The target is Phosphotriesterase from the Stenotrophomonas maltophilia group.

Target sequence: MLRFIRAGDVFCFTRNDRKFYFGQIISKALIGHCVQIFDLCKYAPEISKNELLHVKVTIPPIILDSYAIFDRKVDVHGDWRVIGQSDIGDTSRFESYFFCYGIESNWKKISAMGSDEQVISDEEAMTLQPLLALTNFRFWRSFDAFQASVDGSWSHQF

Starting binder, a 66-residue minibinder: MPKNLKDFIDYLAKEHGISKVNVKFQYEQSGLSDETFKEILKEALSLTDDPDNFLDALMAKINKMK

Predicted starting complex, target first:
Amino acid sequence: MLRFIRAGDVFCFTRNDRKFYFGQIISKALIGHCVQIFDLCKYAPEISKNELLHVKVTIPPIILDSYAIFDRKVDVHGDWRVIGQSDIGDTSRFESYFFCYGIESNWKKISAMGSDEQVISDEEAMTLQPLLALTNFRFWRSFDAFQASVDGSWSHQF
Amino acid sequence: MPKNLKDFIDYLAKEHGISKVNVKFQYEQSGLSDETFKEILKEALSLTDDPDNFLDALMAKINKMK
């Protein structure tokens, strides 16, 4: 599963071989790939076309260290597999979502589609998520925090 | 211990599970020389060998050098 990760690829992932989650590759980023994670949990590593048509997405755009995370020889703790392909549909929410990178007094932003790179101020950079490619461990840490915030009054960006 | 930066990053990825793509990106954004960046990597590694904590330590040290 190393060579080709493509926009539209549908994947499943799990940490306990019981609860399976699903997502889709949206774009190649400066590092890794931007994905969406579906609001869907199943007890099987399969997603039907009907399920794909009706899934919702609450988690904001994220970037995965995709060539590592989908390769069990590189990321021995993850269980992430490409299982299919589907049209992405409307990409406007990825075109309007930005990540920042750089250092103080030299910040840039780039959209989740990998476009619209711009120089930005320190102030704007503080409002944006950093351009970091999540590993399996960092993904699950953020995922658990996000689910906790949905259940309570605490709010957290992914 | 590898002498050049590329081989040292490969060593960190292989021996400690550190994300190579994130480290290379931070190097590129830092503007630092190979030797300076390699010393920062060694300092971050002396604080933690956990691959996720390492990246946080690395970024904090780079920001201190601005």
């Amino acid at each position: 599963m190393l060579r080709f990760i493509r926009a539209g690829d549908v994947f499943c992932f799990t940490r306990n071989d019981r609860k399976f989650y699903f997502g889709q590759i949206i774009s190649k980023a400066l590092i890794g790939h931007c994905v969406q994670i579906f609001d869907l949990c199943k007890y099987a590593p399969e997603i039907s076309k009907n399920e794909l048509l009706h899934v919702k997405v609450t988690i904001p755009p994220i970037i995965l260290d995709s060539y590592a995370i989908f390769d069990r020889k590189v990321d021995v703790h993850g269980d992430w597999r490409v299982i299919g392909q589907s049209d992405i549909g409307d990409t406007s929410r990825f075109e309007s979502y930005f990540f920042c990178y750089g250092i103080e007094s030299n910040w840039k932003k780039i959209s989740a589609m990998g476009s619209d790179e711009q120089v930005i101020s320190d102030e704007e950079a503080m409002t944006l998520q950093p351009l970091l490619a999540l590993t399996n461990f960092r993904f699950w840490r953020s995922f658990d925090a996000f689910q906790a915030s949905v259940d309570g009054s605490w709010s957290h960006q992914f | 211990m590898p002498k050049n930066l590329k081989d040292f990053i490969d060593y960190l990825a292989k021996e400690h599970g550190i994300s190579k793509v994130n480290v290379k990106f931070q190097y590129e954004q830092s503007g630092l020389s190979d030797e300076t960046f390699k010393e920062i990597l060694k300092e971050a590694l002396s604080l933690t060998d956990d691959p996720d904590n390492f990246l946080d330590a690395l970024m904090a040290k780079i920001n201190k050098m601005k």

Structures and outcomes alike are computed here, not measured: each verdict on binding is a prediction, read from how a model rated the interface.

Round 1: V21Q + F25L + Q26I

V21Q + F25L + Q26I was predicted to diminish binding by a large margin, so the starting design remained the reference. All three positions lie on the binder's helix 2. Val21 had rested on the target's Ile31 and Asp65, and Phe25 on its Leu30, Ile31, Tyr101 and Leu131, while Gln26 only grazed Leu132. The model found no dependable placement for the variant, so its new contacts can't be read. One likely factor is that polar Gln21 suits the neighborhood of Ile31 less well than Val did, but the three replacements weren't separated.

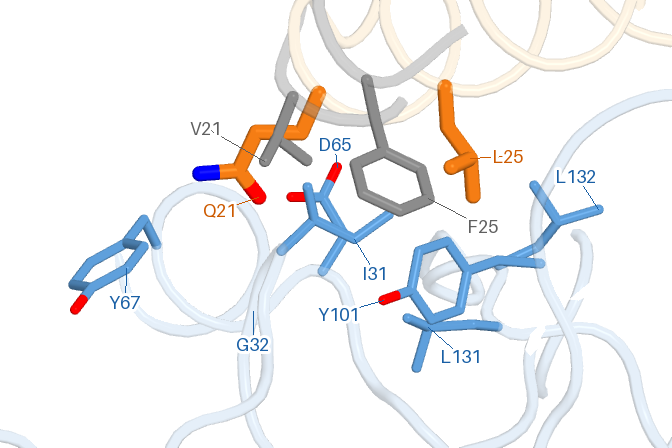
Close-up of V21Q + F25L near the target's Ile31, Asp65, Tyr101 and Leu131, with old side chains gray, new ones orange and target residues blue. Here and below, any dashes link polar atoms that lie close in one sampled model; some don't hold up in repeat predictions, and the text doesn't count them.

Round 2: A13K + V21L + L32M

With A13K + V21L + L32M, predicted affinity decreased plainly, and the reference stayed as it was. Ala13, on helix 1, and Leu32, in a loop, had no steady contact with the target. Val21 was the only one of the three at the interface, against the target's Ile31 and Asp65. The variant's pose was again too uncertain to interpret. Leu21 is still hydrophobic, so nothing here shows which replacement did the harm.

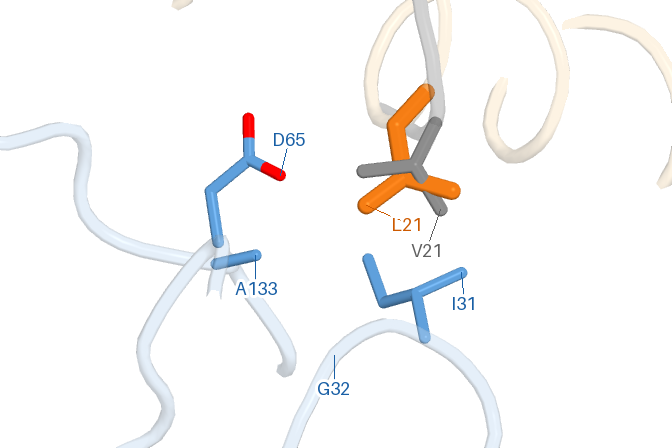
Close-up of V21L near the target's Ile31, Gly32, Asp65 and Ala133.

Round 3: F25S + M59H

The predicted effect of F25S + M59H was strongly negative, and the reference didn't change. Phe25 had covered the target's Leu30, Ile31, Tyr101 and Leu131 from helix 2, and Met59 had sat against Leu132 from helix 4. No trustworthy pose emerged for Ser25 or His59. Ser is small and polar, so it probably couldn't fill the space of an aromatic ring among those residues, though His59 may have contributed.

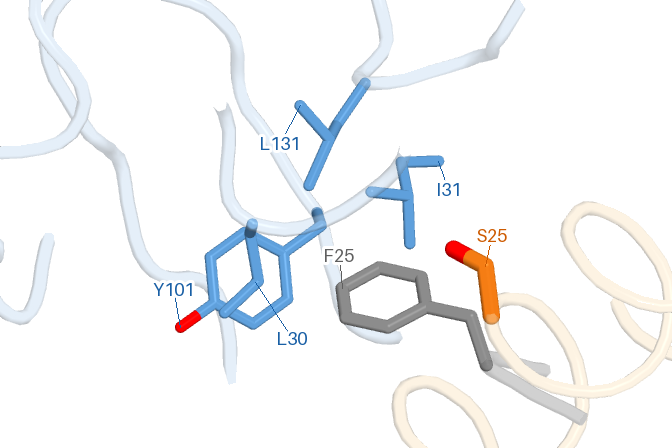
Close-up of F25S near the target's Leu30, Ile31, Tyr101 and Leu131.

Round 4: V21L + L55I + N63R

V21L + L55I + N63R was predicted to improve binding, by a plain margin, and became the new reference. Leu21 touched the same target residues as Val21 had, Ile31 and Asp65. On helix 4, Ile55 stayed against Leu132, as Leu55 had. Farther along that helix, Asn63 had merely brushed Ile103, whereas Arg63 lay against Trp107. The unchanged Asn22 also gained contact with Leu132. The longer Arg side chain may explain the new contact with Trp107, but the gain belongs to the set. V21L had also been part of round 2, so its company evidently mattered.

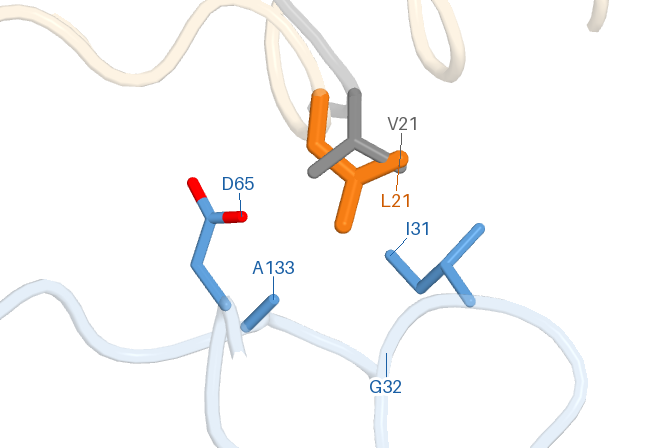
Close-up of V21L near the target's Ile31, Gly32, Asp65 and Ala133.

Round 5: N22S + D50S + I55L

Predicted binding was reduced plainly by N22S + D50S + I55L, and the reference was kept. On helix 2, the side chain of Ser22 still hydrogen-bonded to the backbone of the target's Ala133 and touched Leu132, but no longer packed against Ala133. In the loop before helix 4, Asp50 had formed a salt bridge with Arg141; Ser50 made no steady contact. Leu55 kept Leu132 and added Phe158. The binder also shifted, gaining a backbone hydrogen bond from Gly17 to Thr135. Losing the charge at position 50 is a plausible cost, since uncharged Ser can't pair with Arg141.

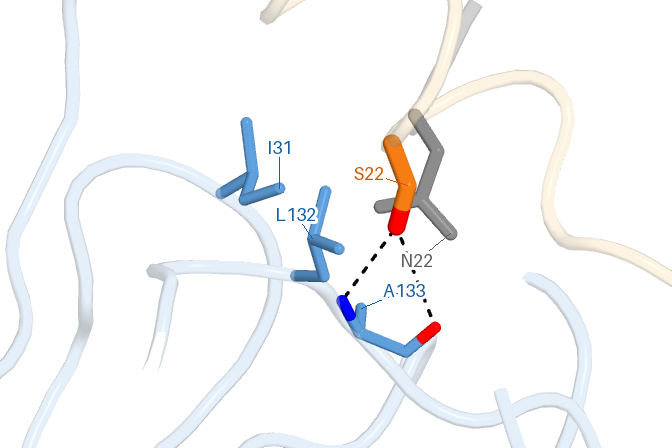
Close-up of N22S near the target's Ile31, Leu132 and Ala133.

Round 6: F25L + R63W

F25L + R63W was predicted to impair binding severely, leaving the reference in place. Phe25 had packed against the target's Leu30, Ile31, Tyr101 and Leu131, and Arg63 against Trp107. The model gave no reliable pose for either newcomer. Leu25 is hydrophobic but has no aromatic ring, which may matter beside Tyr101; Trp63 could equally have been at fault.

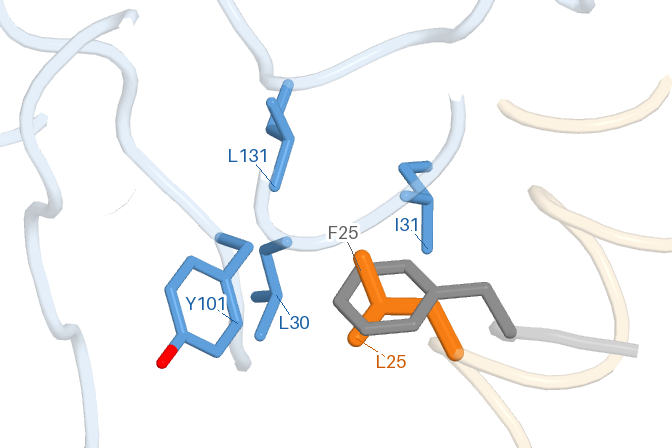
Close-up of F25L near the target's Leu30, Ile31, Tyr101 and Leu131.

Round 7: L21S + N22W

For L21S + N22W, predicted affinity decreased by a large margin, and the reference stood. Ser21 only skimmed the target's Ile31 and Asp65, where Leu21 had packed firmly. Trp22 leaned on Ile31 and Leu132, and its side chain hydrogen-bonded to the backbone of Leu131 instead of Ala133. On helix 4, Asp56 lost its salt bridge with Arg138 while Asp52 gained one with the same residue. The small, polar Ser probably covered Ile31 poorly, but Trp22 changed the same area, so the blame can't be divided.

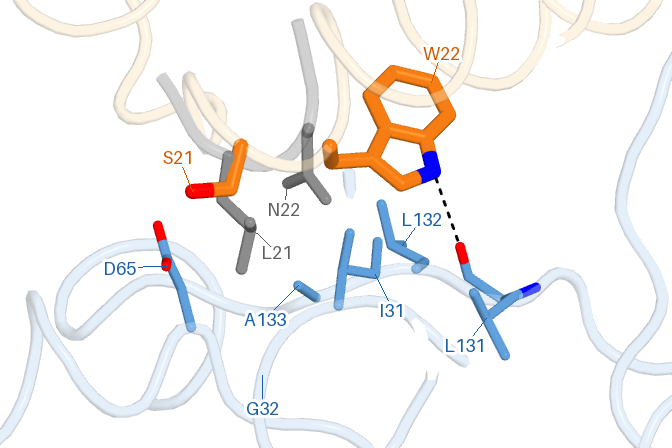
Close-up of L21S + N22W near the target's Ile31, Asp65, Leu131, Leu132 and Ala133.

Round 8: F25M + Q29N + D50F

The predicted effect of F25M + Q29N + D50F was negative and large, so the reference was retained. In the reference, Phe25 covered the target's Leu30, Ile31, Tyr101 and Leu131, Gln29 rested on Tyr101 from the same helix, and Asp50 formed its salt bridge with Arg141. No pose of the variant was clear enough to show what replaced these contacts. Phe50 carries no charge and couldn't have kept the salt bridge, which may be part of the loss.

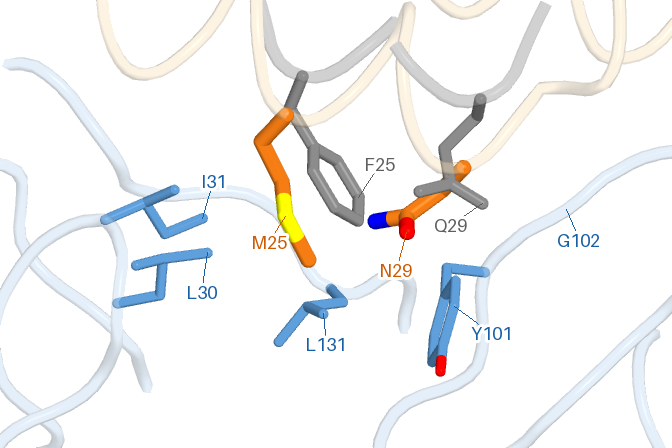
Close-up of F25M + Q29N near the target's Leu30, Ile31, Tyr101, Gly102 and Leu131.

Round 9: N22D + F25W

N22D + F25W was predicted to diminish binding greatly, and the reference carried on unchanged. Asn22 had hydrogen-bonded through its side chain to the backbone of the target's Ala133 while touching Leu132 and Ala133. Phe25 had filled its usual place among Leu30, Ile31, Tyr101 and Leu131. The variant's own contacts couldn't be established. Trp25 is aromatic, like Phe, but larger, so it may not have fitted; the negative charge of Asp22 is another possible cause.

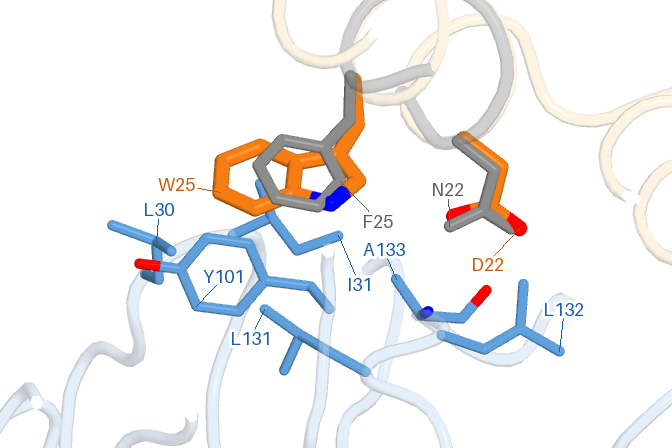
N22D + F25W, with the variant laid onto the earlier design's pose, near the target's Leu30, Tyr101, Leu131, Leu132 and Ala133.

Round 10: L21I + R63A

Predicted binding was essentially unchanged by L21I + R63A, and these replacements weren't carried forward. Ile21 kept Leu21's contacts with the target's Ile31 and Asp65. Ala63, despite its short side chain, still touched Trp107, as Arg63 had. Elsewhere on helix 4, Ile55 lost its contact with Leu132. Leu and Ile are similar in size and both hydrophobic, which probably helps explain the small effect.

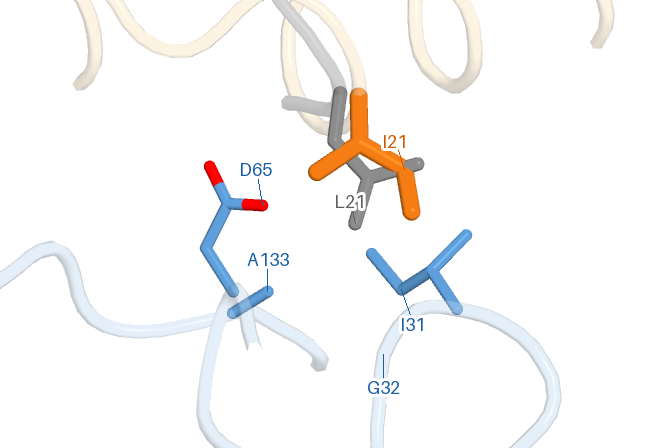
Close-up of L21I near the target's Ile31, Gly32, Asp65 and Ala133.

Round 11: L21I + Q29R + D52E

L21I + Q29R + D52E was predicted to impair binding plainly, and the reference held. Ile21 kept the target's Ile31 but lost Asp65. Arg29 still lay on Tyr101 and added a salt bridge with Glu117. On helix 4, Glu52 kept Phe137 and the backbone hydrogen bond to Arg138, yet lost Asp52's salt bridge with Arg141. The pose shifted, and the unchanged Asp50 lost its own salt bridge with Arg141. The weaker hold on Arg141 may have outweighed the new charge pair at position 29.

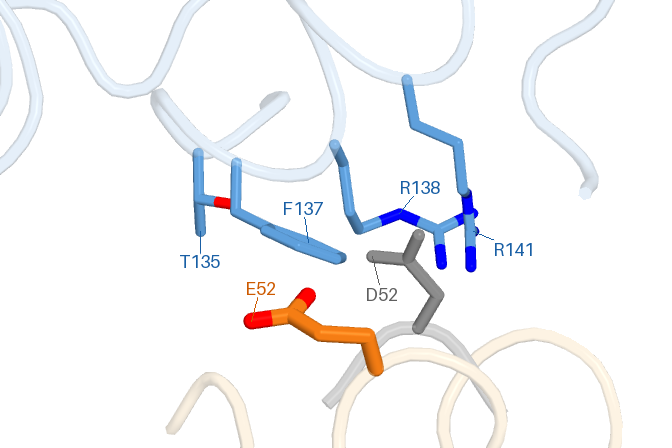
Close-up of D52E near the target's Thr135, Phe137, Arg138 and Arg141.

Round 12: S19N + L21I + D56N

With S19N + L21I + D56N, predicted affinity fell sharply, and the reference was kept. In the loop before helix 2, Asn19 preserved Ser19's hydrogen bond to the target's Asp65 and also touched Thr135. Ile21 kept Asp65 but lost Ile31. On helix 4, Asp56 had formed a salt bridge with Arg138, which Asn56 barely reached. New contacts with Ile103, from Leu32 and Ile62, didn't compensate. Asn is uncharged, so the lost salt bridge is a reasonable suspect.

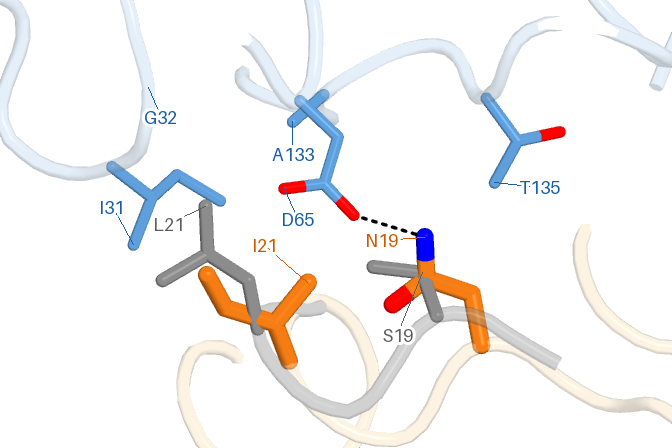
Close-up of S19N + L21I near the target's Ile31, Asp65, Ala133 and Thr135.

Round 13: L21K + N22W + D56W

L21K + N22W + D56W was predicted to reduce binding by a large margin, and the reference didn't move. The replacements put at risk Leu21's packing on the target's Ile31 and Asp65, Asn22's side-chain hydrogen bond to the backbone of Ala133, and Asp56's salt bridge with Arg138. The model offered no pose firm enough to read. Trp56 has no negative charge to offer Arg138, one probable cost among three changes.

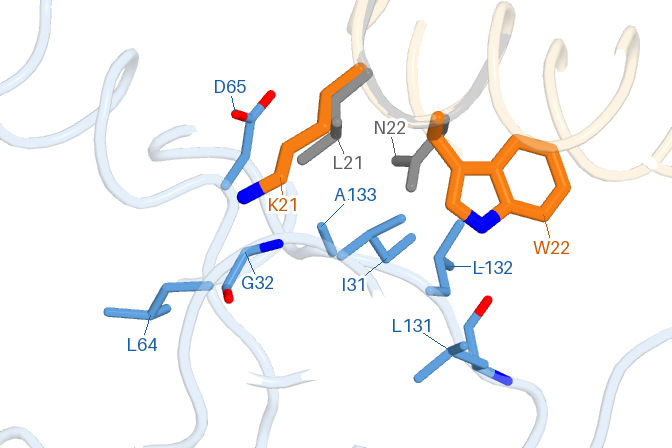
L21K + N22W, with the variant laid onto the earlier design's pose, near the target's Ile31, Asp65, Leu131, Leu132 and Ala133.

Round 14: D50Q + D56E

The predicted effect of D50Q + D56E was heavily negative, so the reference remained. Gln50 made no steady contact, and Asp50's salt bridge with the target's Arg141 was gone. Glu56, by contrast, kept the salt bridge with Arg138, and Ile62 picked up contact with Ile103. The uncharged Gln50 is the likelier source of the loss, although the longer Glu56 can't be cleared by its contacts alone.

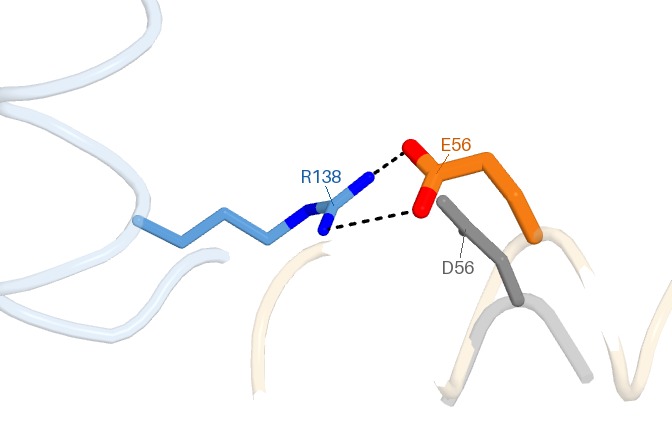
Close-up of D56E near the target's Arg138.

Round 15: Y27F + I62V

Y27F + I62V was predicted to boost binding, by a plain margin, and became the new reference. Residue 27, on helix 2, had no steady contact with the target either as Tyr or as Phe. On helix 4, Val62 brushed the target's Ile103 just as lightly as Ile62 had. The contacts therefore don't explain the gain.

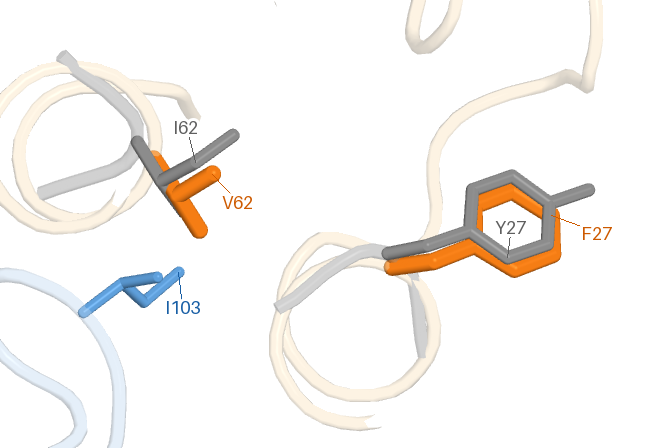
Close-up of Y27F + I62V, with the target's Ile103.

Round 16: Q29Y + I55L

Predicted binding was reduced plainly by Q29Y + I55L, and the reference was kept. Tyr29 held on to the target's Tyr101 and added Gly102. Leu55, however, only grazed Arg138, where Ile55 had packed on Leu132. Asp56 gained a salt bridge with Arg141 as Asp50 lost its own. The lost contact with Leu132 may have counted for more than the extra one at Gly102.

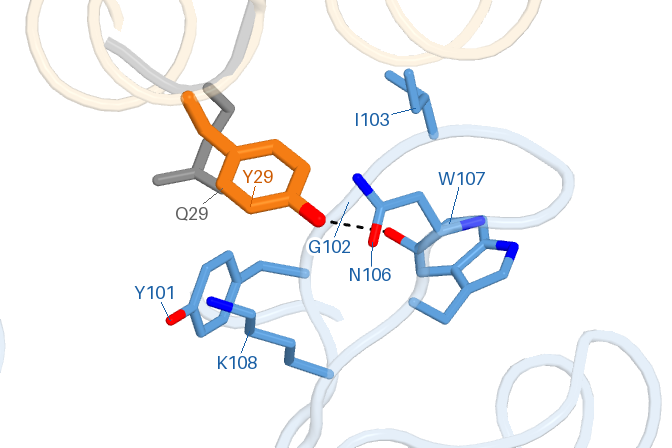
Close-up of Q29Y near the target's Tyr101, Gly102, Ile103 and Trp107.

Round 17: A13F + I18V

A13F + I18V was predicted to improve binding, again by a plain margin, and was carried forward. Neither residue 13, on helix 1, nor residue 18, in the loop before helix 2, had a steady contact with the target before or after replacement. Nothing at the interface accounts for the result.

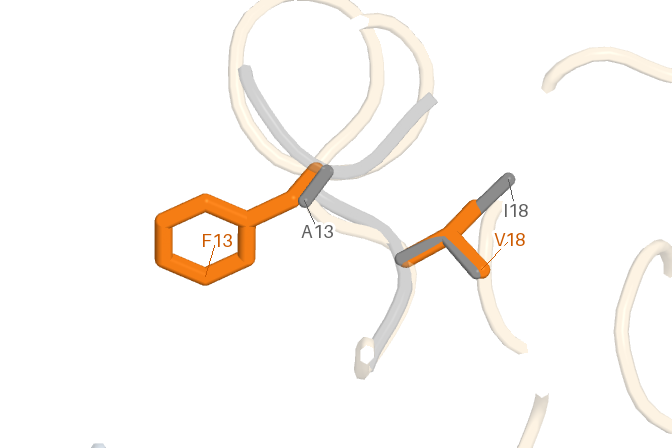
Close-up of A13F + I18V, where no target residue is close enough to be drawn.

The design at the end

The last reference was the best overall, with a large predicted gain over the start. It combined V21L + L55I + N63R, Y27F + I62V and A13F + I18V.

Final binder: MPKNLKDFIDYLFKEHGVSKLNVKFQFEQSGLSDETFKEILKEALSLTDDPDNFIDALMAKVRKMK

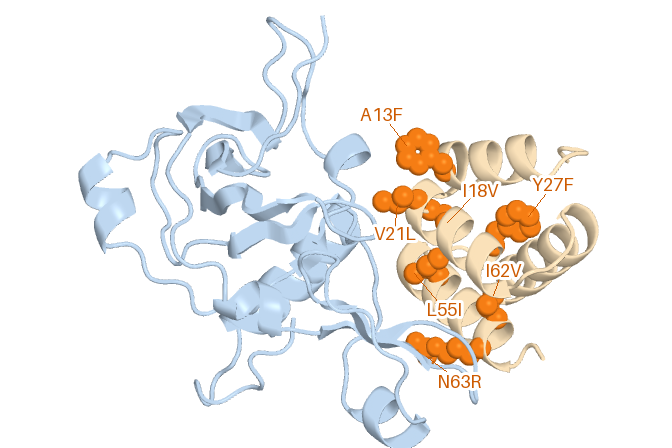
The whole final complex, with the target pale blue, the binder pale orange and the side chains that differ from the start shown as orange spheres.

What this target wants from a binder

The predictions favor a hydrophobic face on helix 2. Phe25 met the target's Leu30, Ile31, Tyr101 and Leu131, and every set that replaced it, with Leu, Ser, Met or Trp, fell far behind. Each set held other changes too, so the case for Phe is strong but not isolated. Position 21 favors a medium-sized hydrophobic residue: Leu was in the final design and Ile could be neutral, while Gln, Ser and Lys appeared only in heavily losing sets. At position 22, Asn is favored for its side-chain hydrogen bond to the backbone of Ala133; sets with Ser, Asp or Trp all did worse.

Around helix 4, the target's Arg138 and Arg141 favor negative charge. Asp is the safest choice at 50, 52 and 56, since every set that changed one of them lost ground. Glu kept the salt bridge from 56 but not from 52, and neither set isolated its effect. Ile55 and Met59 suit Leu132. Arg63 lay against Trp107, but Ala there came in a neutral pair, so Arg may not be essential.

The predictions advise against polar or charged residues at 21, replacing Phe25, and removing the acids that face the two arginines. They also suggest looking beyond the interface, because two sets of replacements with little or no target contact brought predicted gains that the contacts leave unexplained.